# Nanobody variants against a Bacteroidota ClpS domain

A histidine near the end of a helix marks this binding site, offering a ring that can hydrogen bond amid largely hydrophobic neighbours. It belongs to the target, an adaptor protein ClpS core domain-containing protein from unclassified Bacteroidota. Every structure and outcome here comes from structure prediction, and binding has not been measured.

Target sequence: MTEHSNKPKYTESFLFKDKSAQNLILYNDDFNEFDFVVETLMKICEHNQEQAHQCALIAHLKGKSSVKTGSSLYLKPMKDALVDKGLTASIE

Starting nanobody (VHH, 124 residues): QVQLVESGGGLVQAGGSLRLSCAASGFTSSIHIMAWFRRAPGKEREFVAAINLKSGFTFYTDSVKGRFTISRDHAKNTVSLQMNSLRPEDTAVYYCAADTSRGFGNGYSSFDYWGQGTRVTVSA

The two are predicted to dock like this:
């Protein structure tokens, strides 16, 4: 039943092709402290310490960083939560 | 009196290695990030590598990843850049820089303190 019902080959192809990733982009800003950004990424984007520091450092030095990849449905709650914390984020 | 003093530059053959050091002194507030920049002849100064001194995490420009390693020495006020597999295009004056702000903005302009530079020449 689970293996059969939805023509696995088509379903598998559909899942891979329709799951094209968008990016949750974090922009730097002049208002927030670096350490606050790191902690916020760990809480909201489920980063470990290494990921959060790397993303924050990239955004700090280069202006922006991708912090998560996925569908817009997956990313929107994270984007909204980052914005609620006063950070500048967009799905692109 | 705040100072950043680079050392370890010199002449090396392509494929060789060199270790730069940057000694920081006179800082009354904590240094947040230390970085290396370089300026090749006729070019603008460019970012090479940075280390967050609180966390220990590092960031590198793409052209040096896997070849250069930035690290903090046991002295706590010294940052080093180990440069391996050197290429002629790595020829530049290398500058140490320090950022004492805790802000999330300003990009590379957040580095308010700079050393005088150490020359690295990589011969073919």
């Amino acid at each position: 039943m689970t293996e059969h019902s939805n023509k696995p080959k088509y379903t598998e192809s559909f899942l891979f092709k329709d799951k094209s990733a968008q990016n949750l982009i974090l922009y730097n800003d002049d208002f927030n402290e670096f350490d606050f950004v790191v902690e916020t990424l760990m809480k909201i984007c489920e980063h470990n310490q290494e990921q959060a520091h790397q993303c924050a450092l990239i955004a700090h030095l280069k202006g922006k960083s991708s912090v998560k990849t996925g569908s817009s449905l997956y990313l929107k709650p994270m984007k909204d939560a980052l914005v609620d914390k006063g950070l500048t984020a967009s799905i692109e | 009196q705040v100072q950043l003093v680079e050392s370890g530059g010199g002449l090396v053959q392509a494929g060789g290695s060199l270790r730069l050091s940057c000694a920081a002194s006179g800082f009354t507030s904590s240094i947040h990030i230390m970085a290396w920049f370089r300026r090749a002849p006729g070019k603008e100064r460019e970012f090479v590598a940075a280390i967050n001194l609180k966390s220990g995490f590092t960031f590198y420009t793409d052209s040096v990843k896997g070849r250069f390693t930035i690290s903090r020495d046991h002295a706590k006020n010294t940052v080093s850049l180990q440069m391996n597999s050197l290429r002629p295009e790595d020829t530049a004056v290398y500058y140490c820089a320090a950022d004492t702000s805790r802000g999330f903005g300003n990009g590379y302009s957040s580095f308010d303190y700079w050393g005088q530079g150490t020359r690295v020449t990589v011969s073919a």

Numbering is sequential along each chain and follows no antibody scheme. The histidine is target H60, and in the starting model the binder's CDR3 lies against it and the target loop from N28 to E33. CDR2 covers the target helix around H53 and L57, while CDR1 meets target F34. Each variant is made from the running best, initially the starting design, and compared with it. All edits are to the binder.

## 1. F104Y, S110N and F111L

Together, F104Y, S110N and F111L are predicted to be deleterious. Binder F104 starts in a pocket lined by target L26, N28, F34, V37, A56, A59 and H60, while binder S110 grazes target H60 and binder F111 rests on target L61. The variant cannot be placed reliably. Tyrosine may bury an unpaired hydroxyl and leucine may cover less surface, but the effects cannot be separated. The start remains the running best.

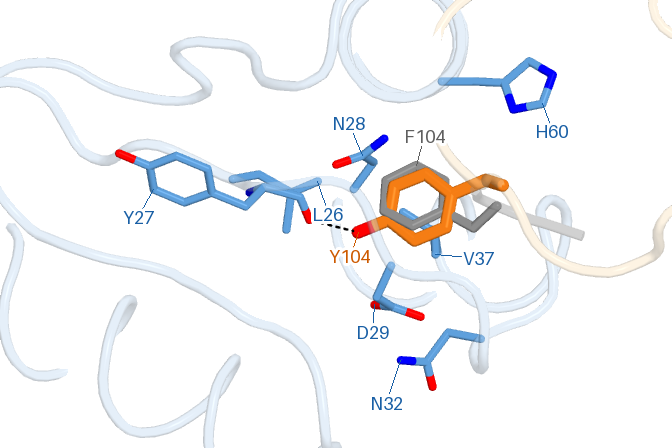
F104Y is shown with the old side chain in gray, the new one in orange, and target residues including L26, V37 and H60 in blue. Only one of the repeated predictions is pictured each time, with dashes for its possible hydrogen bonds; some don't hold up in repeat predictions, and the text doesn't count them.

## 2. S55L, F59I and F104Y

The combination of S55L, F59I and F104Y is also predicted to be deleterious and is dropped. Leucine cannot make the side-chain hydrogen bond that serine offers target H53, and isoleucine lacks the flat face that binder F59 lays across target L57, I58, L61 and K62. With the new pose uncertain, either change could matter, as could the tyrosine.

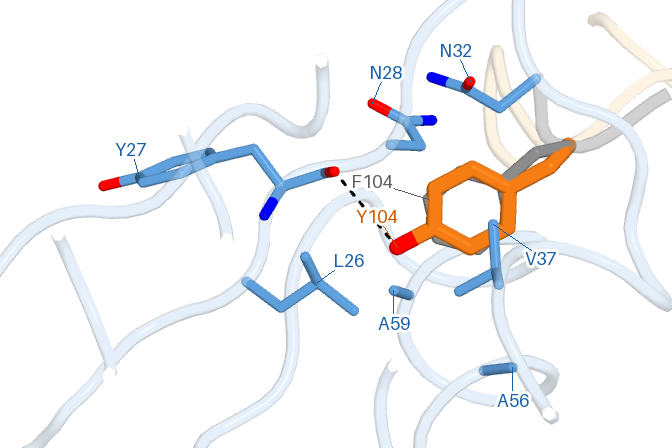
F104Y appears among target residues including L26, V37, A56 and A59.

## 3. N52L

N52L is predicted to be strongly beneficial and gives a new running best. The CDR2 asparagine only brushes target F34 and H53, whereas leucine settles against both and reaches target L57. Binder F104 also gains target Y27. Binder K54 loses its salt bridge to target D35, and binder S55 loses its hydrogen bond and packing with target H53. Covering this patch with a nonpolar side chain of similar size appears to outweigh those losses.

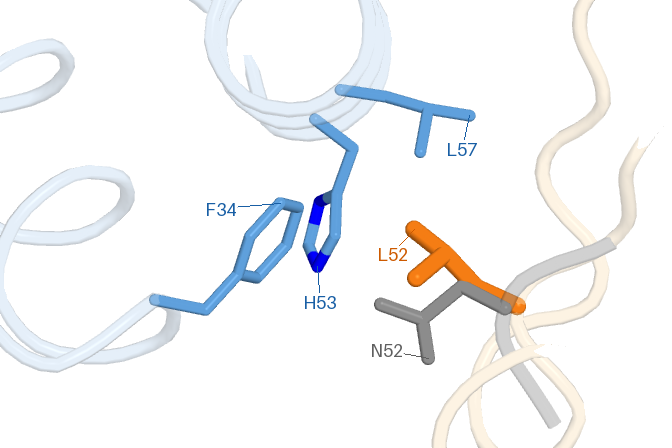
N52L is shown beside target F34, H53 and L57.

## 4. F57Y and F104Y

Pairing F57Y with F104Y is predicted to be strongly deleterious, and neither is kept. Each adds a hydroxyl to an interface ring: binder F57 lies along target Q49, E50 and H53, and binder F104 fills the pocket. No dependable pose emerges. A hydroxyl seems harder to accommodate in the pocket than beside polar residues, though this pair cannot establish that.

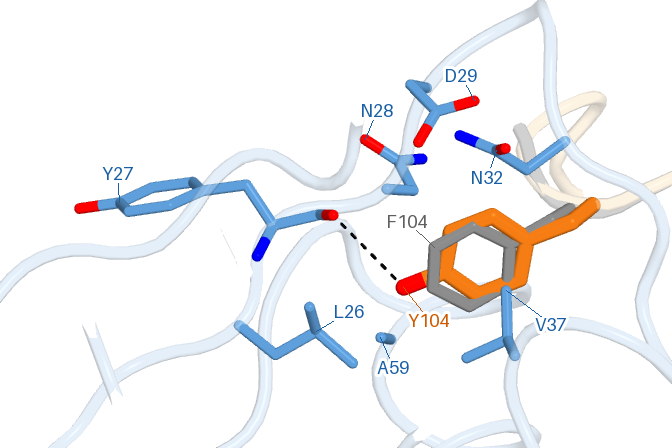
F104Y is drawn with target residues including Y27, N28, V37 and A59.

## 5. F57A

The single edit F57A is predicted to be beneficial and is carried forward. Alanine gives up the ring's contacts with target Q49 and E50 but keeps target H53, which binder S55 now touches again. A large hydrophobic ring may suit this polar stretch of helix poorly, and removing it may let CDR2 sit more comfortably.

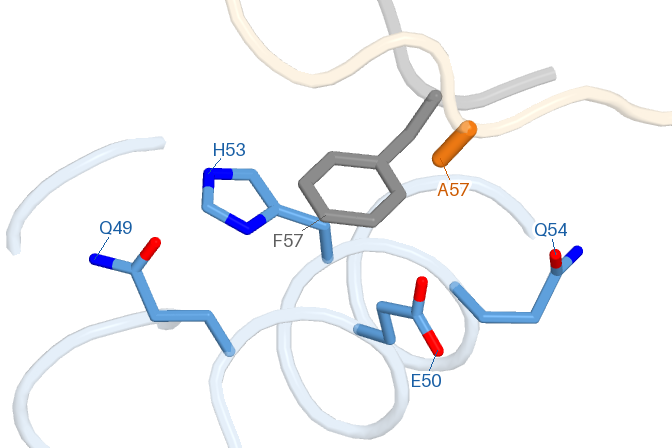
F57A is shown facing target Q49, E50, H53 and Q54.

## 6. F104H and S110H

F104H with S110H is predicted to be strongly deleterious, so the running best stands. Before the edits, binder F104 occupies the pocket and binder S110 hydrogen bonds to target H60. Afterwards the binding mode is unresolved. Burying a polar ring among target L26, V37 and A56 could be costly, and a histidine in place of the small serine could crowd target H60.

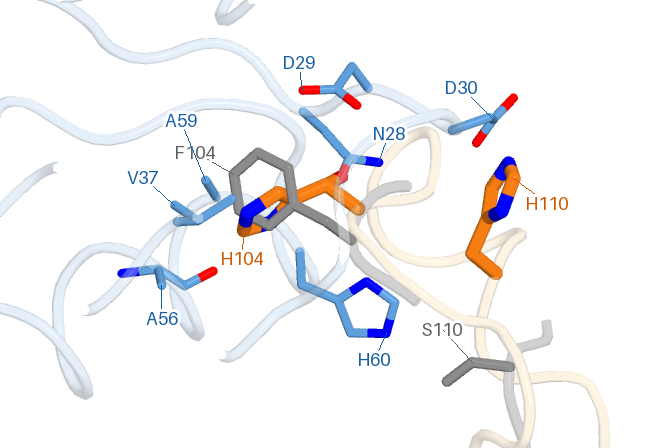
F104H and S110H appear with target residues including N28, V37, A56 and H60.

## 7. S55A and A57V

S55A and A57V are jointly predicted to be beneficial, and both enter the running best. Binder A55 keeps the serine's contact with target H53, while binder V57 touches that histidine and adds target Q54. Valine may recover useful surface without phenylalanine's bulk, and alanine sheds a hydroxyl that no longer bonds to the target. Either could account for the gain.

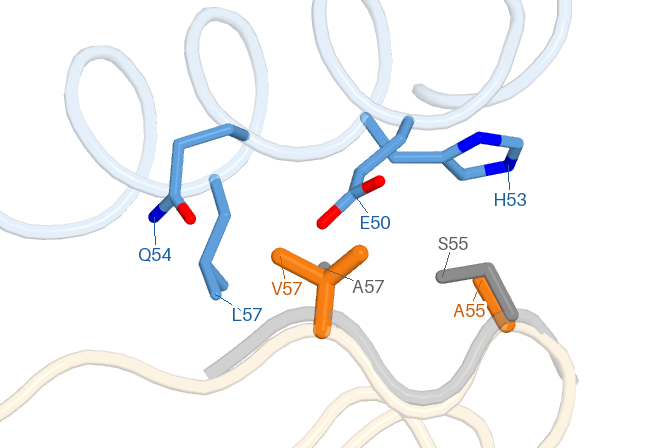
A57V and S55A are shown along target E50, H53, Q54 and L57.

## 8. F104L, Y108D and F111L

The variant carrying F104L, Y108D and F111L is predicted to be strongly deleterious and is set aside. It removes the ring in the pocket along with the rings of binder Y108 and F111, which lean on target L61. No trustworthy pose remains. Lost aromatic surface and a charge beside the target leucine are both plausible causes.

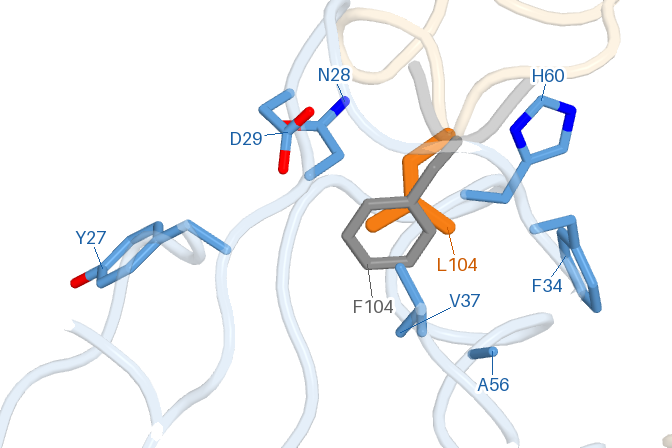
F104L is drawn among target residues including F34, V37, A56 and H60.

## 9. D99I

On its own, D99I is predicted to be deleterious, leaving the running best unchanged. The CDR3 aspartate only skims target H60, and isoleucine makes similarly faint contact with target H60 and L61. Binder I33 gains target L57, but binder L52 loses it. Binder F104 also loses target Y27, and binder S110 its hydrogen bond to target H60. The cost may come from these shifts nearby.

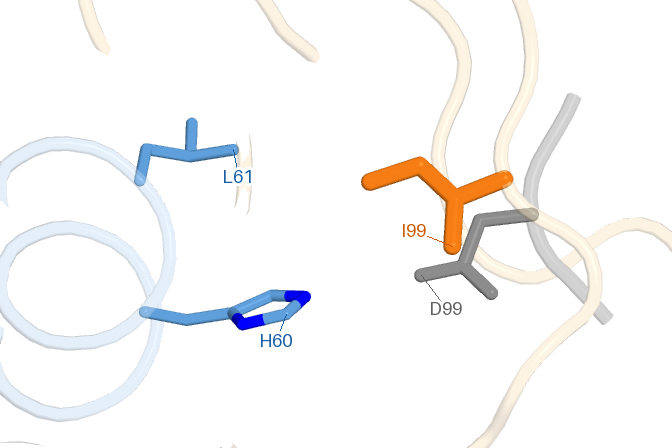
D99I is shown near target H60 and L61.

## 10. L53W, D99I and N106G

Combined, L53W, D99I and N106G are predicted to be beneficial, and all are carried forward. Binder position 53 has no consistent target contact with either side chain. Binder I99 grazes target H60 and L61, and binder 106 stays at the fringe of target N28 and D30.

Elsewhere, binder I33 gains target L57 and binder S110 loses its bond to target H60. Binder F104 gains a backbone hydrogen bond to that histidine, while losing its backbone bond to target D29 and its contact with target F34. These exchanges do not clearly explain the gain. Since D99I alone is unfavourable, one or both of its companions probably help, perhaps through the backbone freedom of glycine.

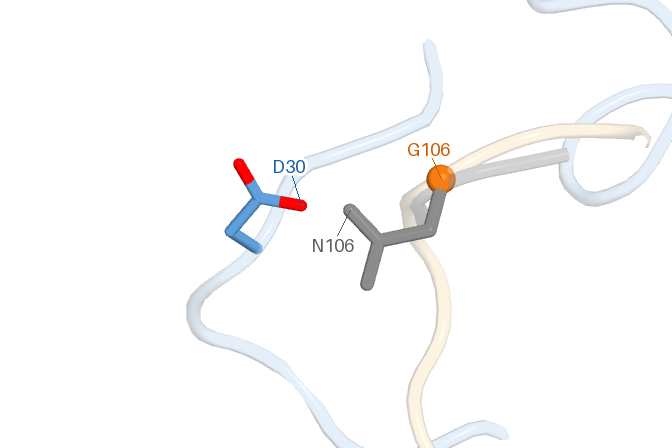
N106G is shown next to target D30.

## 11. F104Y and Y108N

F104Y plus Y108N is predicted to be strongly deleterious and is not kept. In the running best, binder F104 fills the pocket while its backbone bonds to target N32 and H60, and binder Y108 covers target L61. The variant's placement is uncertain. The added hydroxyl is again a suspect, but the short, polar asparagine could also leave the target leucine exposed.

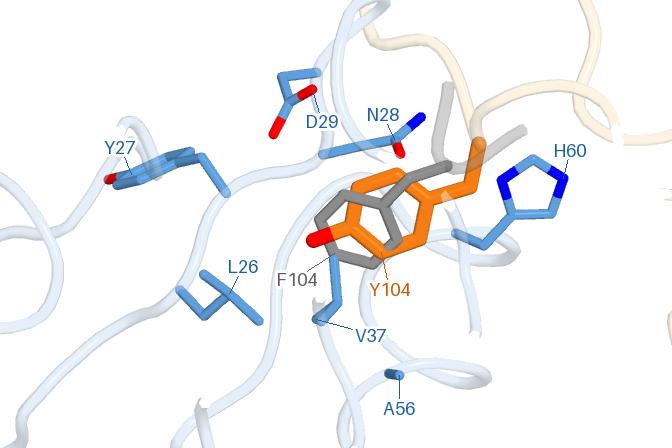
F104Y appears with target residues including L26, Y27, A56 and H60.

## 12. V57K

V57K is predicted to be strongly deleterious, so valine stays. Binder V57 sits against target E50, H53 and Q54, whereas the lysine variant has no reliable pose. Although lysine might seem a natural partner for the glutamate, the results with alanine and valine suggest that this spot prefers a compact, uncharged side chain.

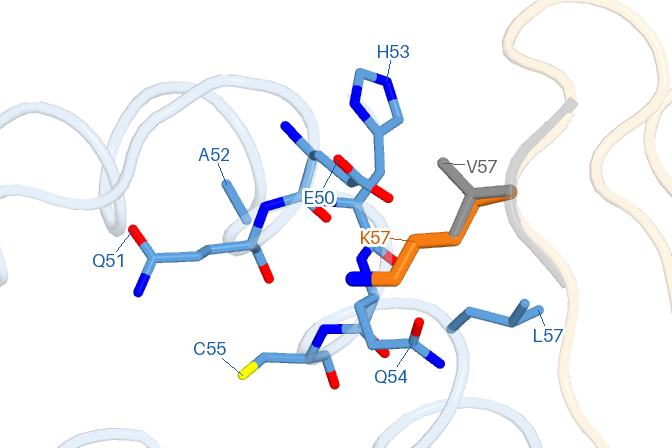
V57K is laid onto the earlier design's pose, beside target residues including E50, H53 and Q54.

## 13. F59E, F104L and Y108W

As a set, F59E, F104L and Y108W are predicted to be strongly deleterious, and none is retained. Binder E59 keeps contact with target L57, I58 and K62, adding a salt bridge to that lysine and a hydrogen bond to target Q54. Binder W108 still covers target L61.

Binder L104 keeps its backbone bonds, but its packing shrinks to target N28 and V37, leaving L26, Y27, A56, A59 and H60. Binder I33 also loses target L57, and binder G107 its backbone bond to target H60. An underfilled pocket is a likely cause, though no edit is isolated, and the new polar contacts do not rescue the variant.

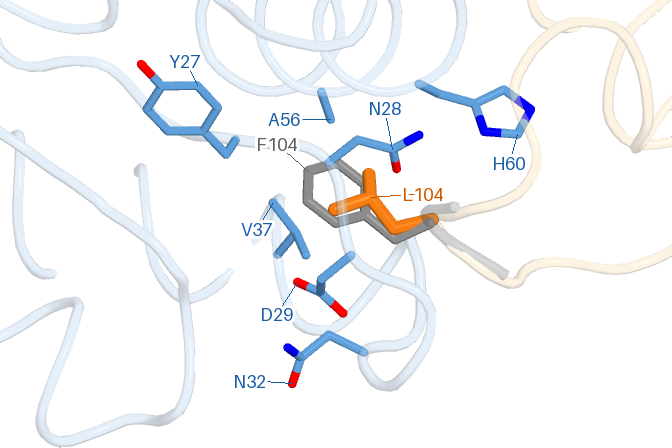
F104L is shown with target residues including Y27, N28, V37 and H60.

## 14. G105Y

The edit G105Y is predicted to be strongly deleterious, and glycine remains. Tyrosine adds packing against target N28, D29 and D30 and keeps the backbone bond to target H60, while binder F104 regains target F34. However, the glycine's backbone-to-backbone hydrogen bond with target D29 disappears. Having no side chain probably lets the chains approach closely, an advantage that extra surface does not replace.

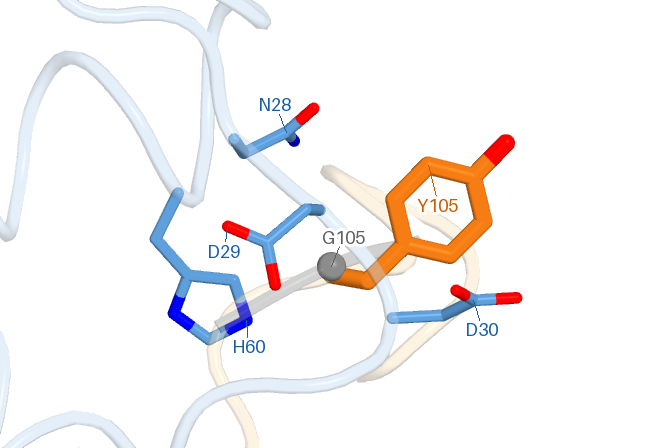
G105Y is drawn with target N28, D29, D30 and H60.

## 15. H32W

In CDR1, H32W is predicted to be strongly deleterious and is dropped. Binder H32 rests against target F34, and with tryptophan the complex cannot be modelled with confidence. The larger ring may not fit beside a target residue that binder L52 and the backbone of binder R102 also engage.

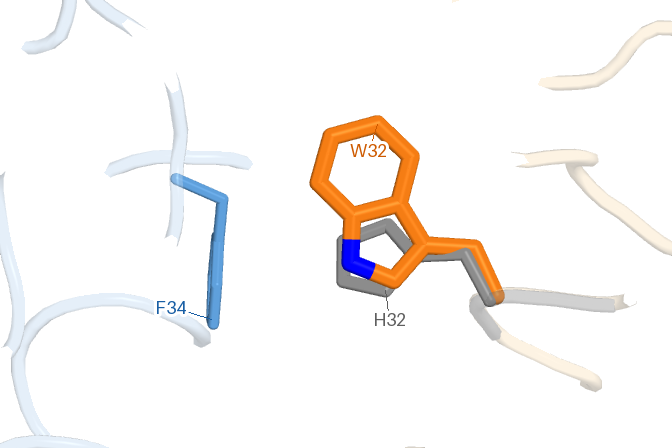
H32W is laid onto the earlier design's pose, next to target F34.

## 16. F104W, G106E and F111Y

Introducing F104W, G106E and F111Y is predicted to be strongly deleterious, and the running best holds. Without a credible pose, only the old contacts offer clues. Tryptophan may overfill the pocket, glutamate brings negative charge near target D30, and tyrosine adds a hydroxyl near target L61. Any of these could contribute.

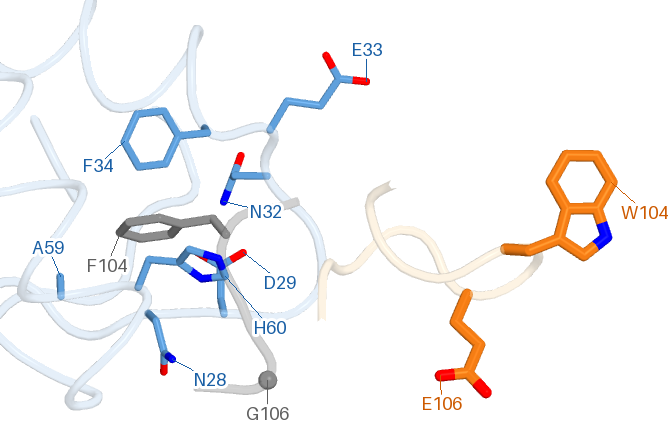
F104W and G106E are laid onto the earlier design's pose, among target residues including N28, D29, F34 and H60.

## 17. A50W

A50W is predicted to be strongly deleterious and is not adopted. Binder A50 lies just within reach of target L61. With tryptophan the nanobody takes a different pose, in which the new ring meets target F16, Y74 and P77. The original interface probably has no room for so large a side chain.

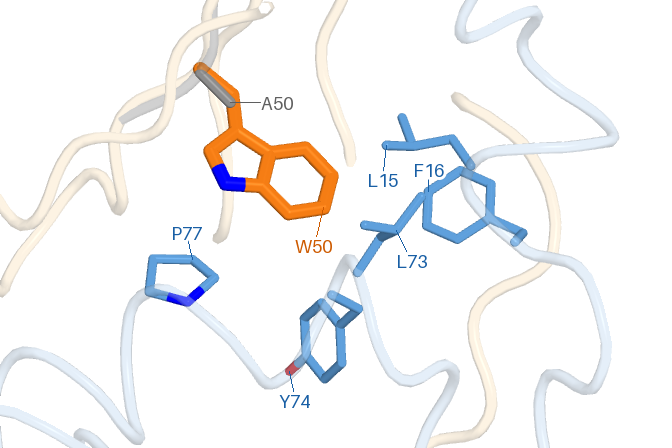
A50W is shown with the old binder laid onto the new pose, near target residues including F16, Y74 and P77.

## The overall best design

Variant 10 is the overall best, differing from the start by N52L, L53W, S55A, F57V, D99I and N106G. Together these edits are predicted to be strongly beneficial, and the interface is modelled with confidence.

Final sequence: QVQLVESGGGLVQAGGSLRLSCAASGFTSSIHIMAWFRRAPGKEREFVAAILWKAGVTFYTDSVKGRFTISRDHAKNTVSLQMNSLRPEDTAVYYCAAITSRGFGGGYSSFDYWGQGTRVTVSA

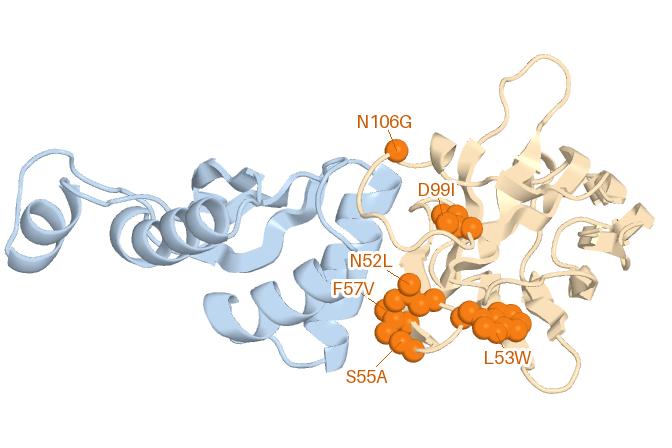
The whole final complex is shown with the target in pale blue, the binder in pale orange, and side chains that differ from the start as orange spheres.

## What this target wants from a binder

In CDR3, the predictions favor phenylalanine at binder 104, filling the pocket formed by target L26, Y27, N28, V37, A56, A59 and H60. Every variant with tyrosine, histidine, leucine or tryptophan there fares worse, although each also carries other edits. Around it, the backbones of binder R102, F104, G105 and G107 hydrogen bond to the target at D29, N32, F34 and H60, and glycine is preferred to tyrosine at binder 105.

In CDR2, they favor a nonpolar leucine at binder 52 against target F34, H53 and L57, with small, uncharged side chains at binder 55 and 57 beside target H53. The best model also keeps binder F59 across target L57, I58 and K62, and the rings of binder F47, Y108 and F111 around target L61, though none of these is tested alone.

The predictions argue against tryptophan at binder 32 or 50, lysine or a large ring at binder 57, and D99I by itself. Overall, they favor a snug nonpolar fit and intact backbone hydrogen bonds over added bulk or charge.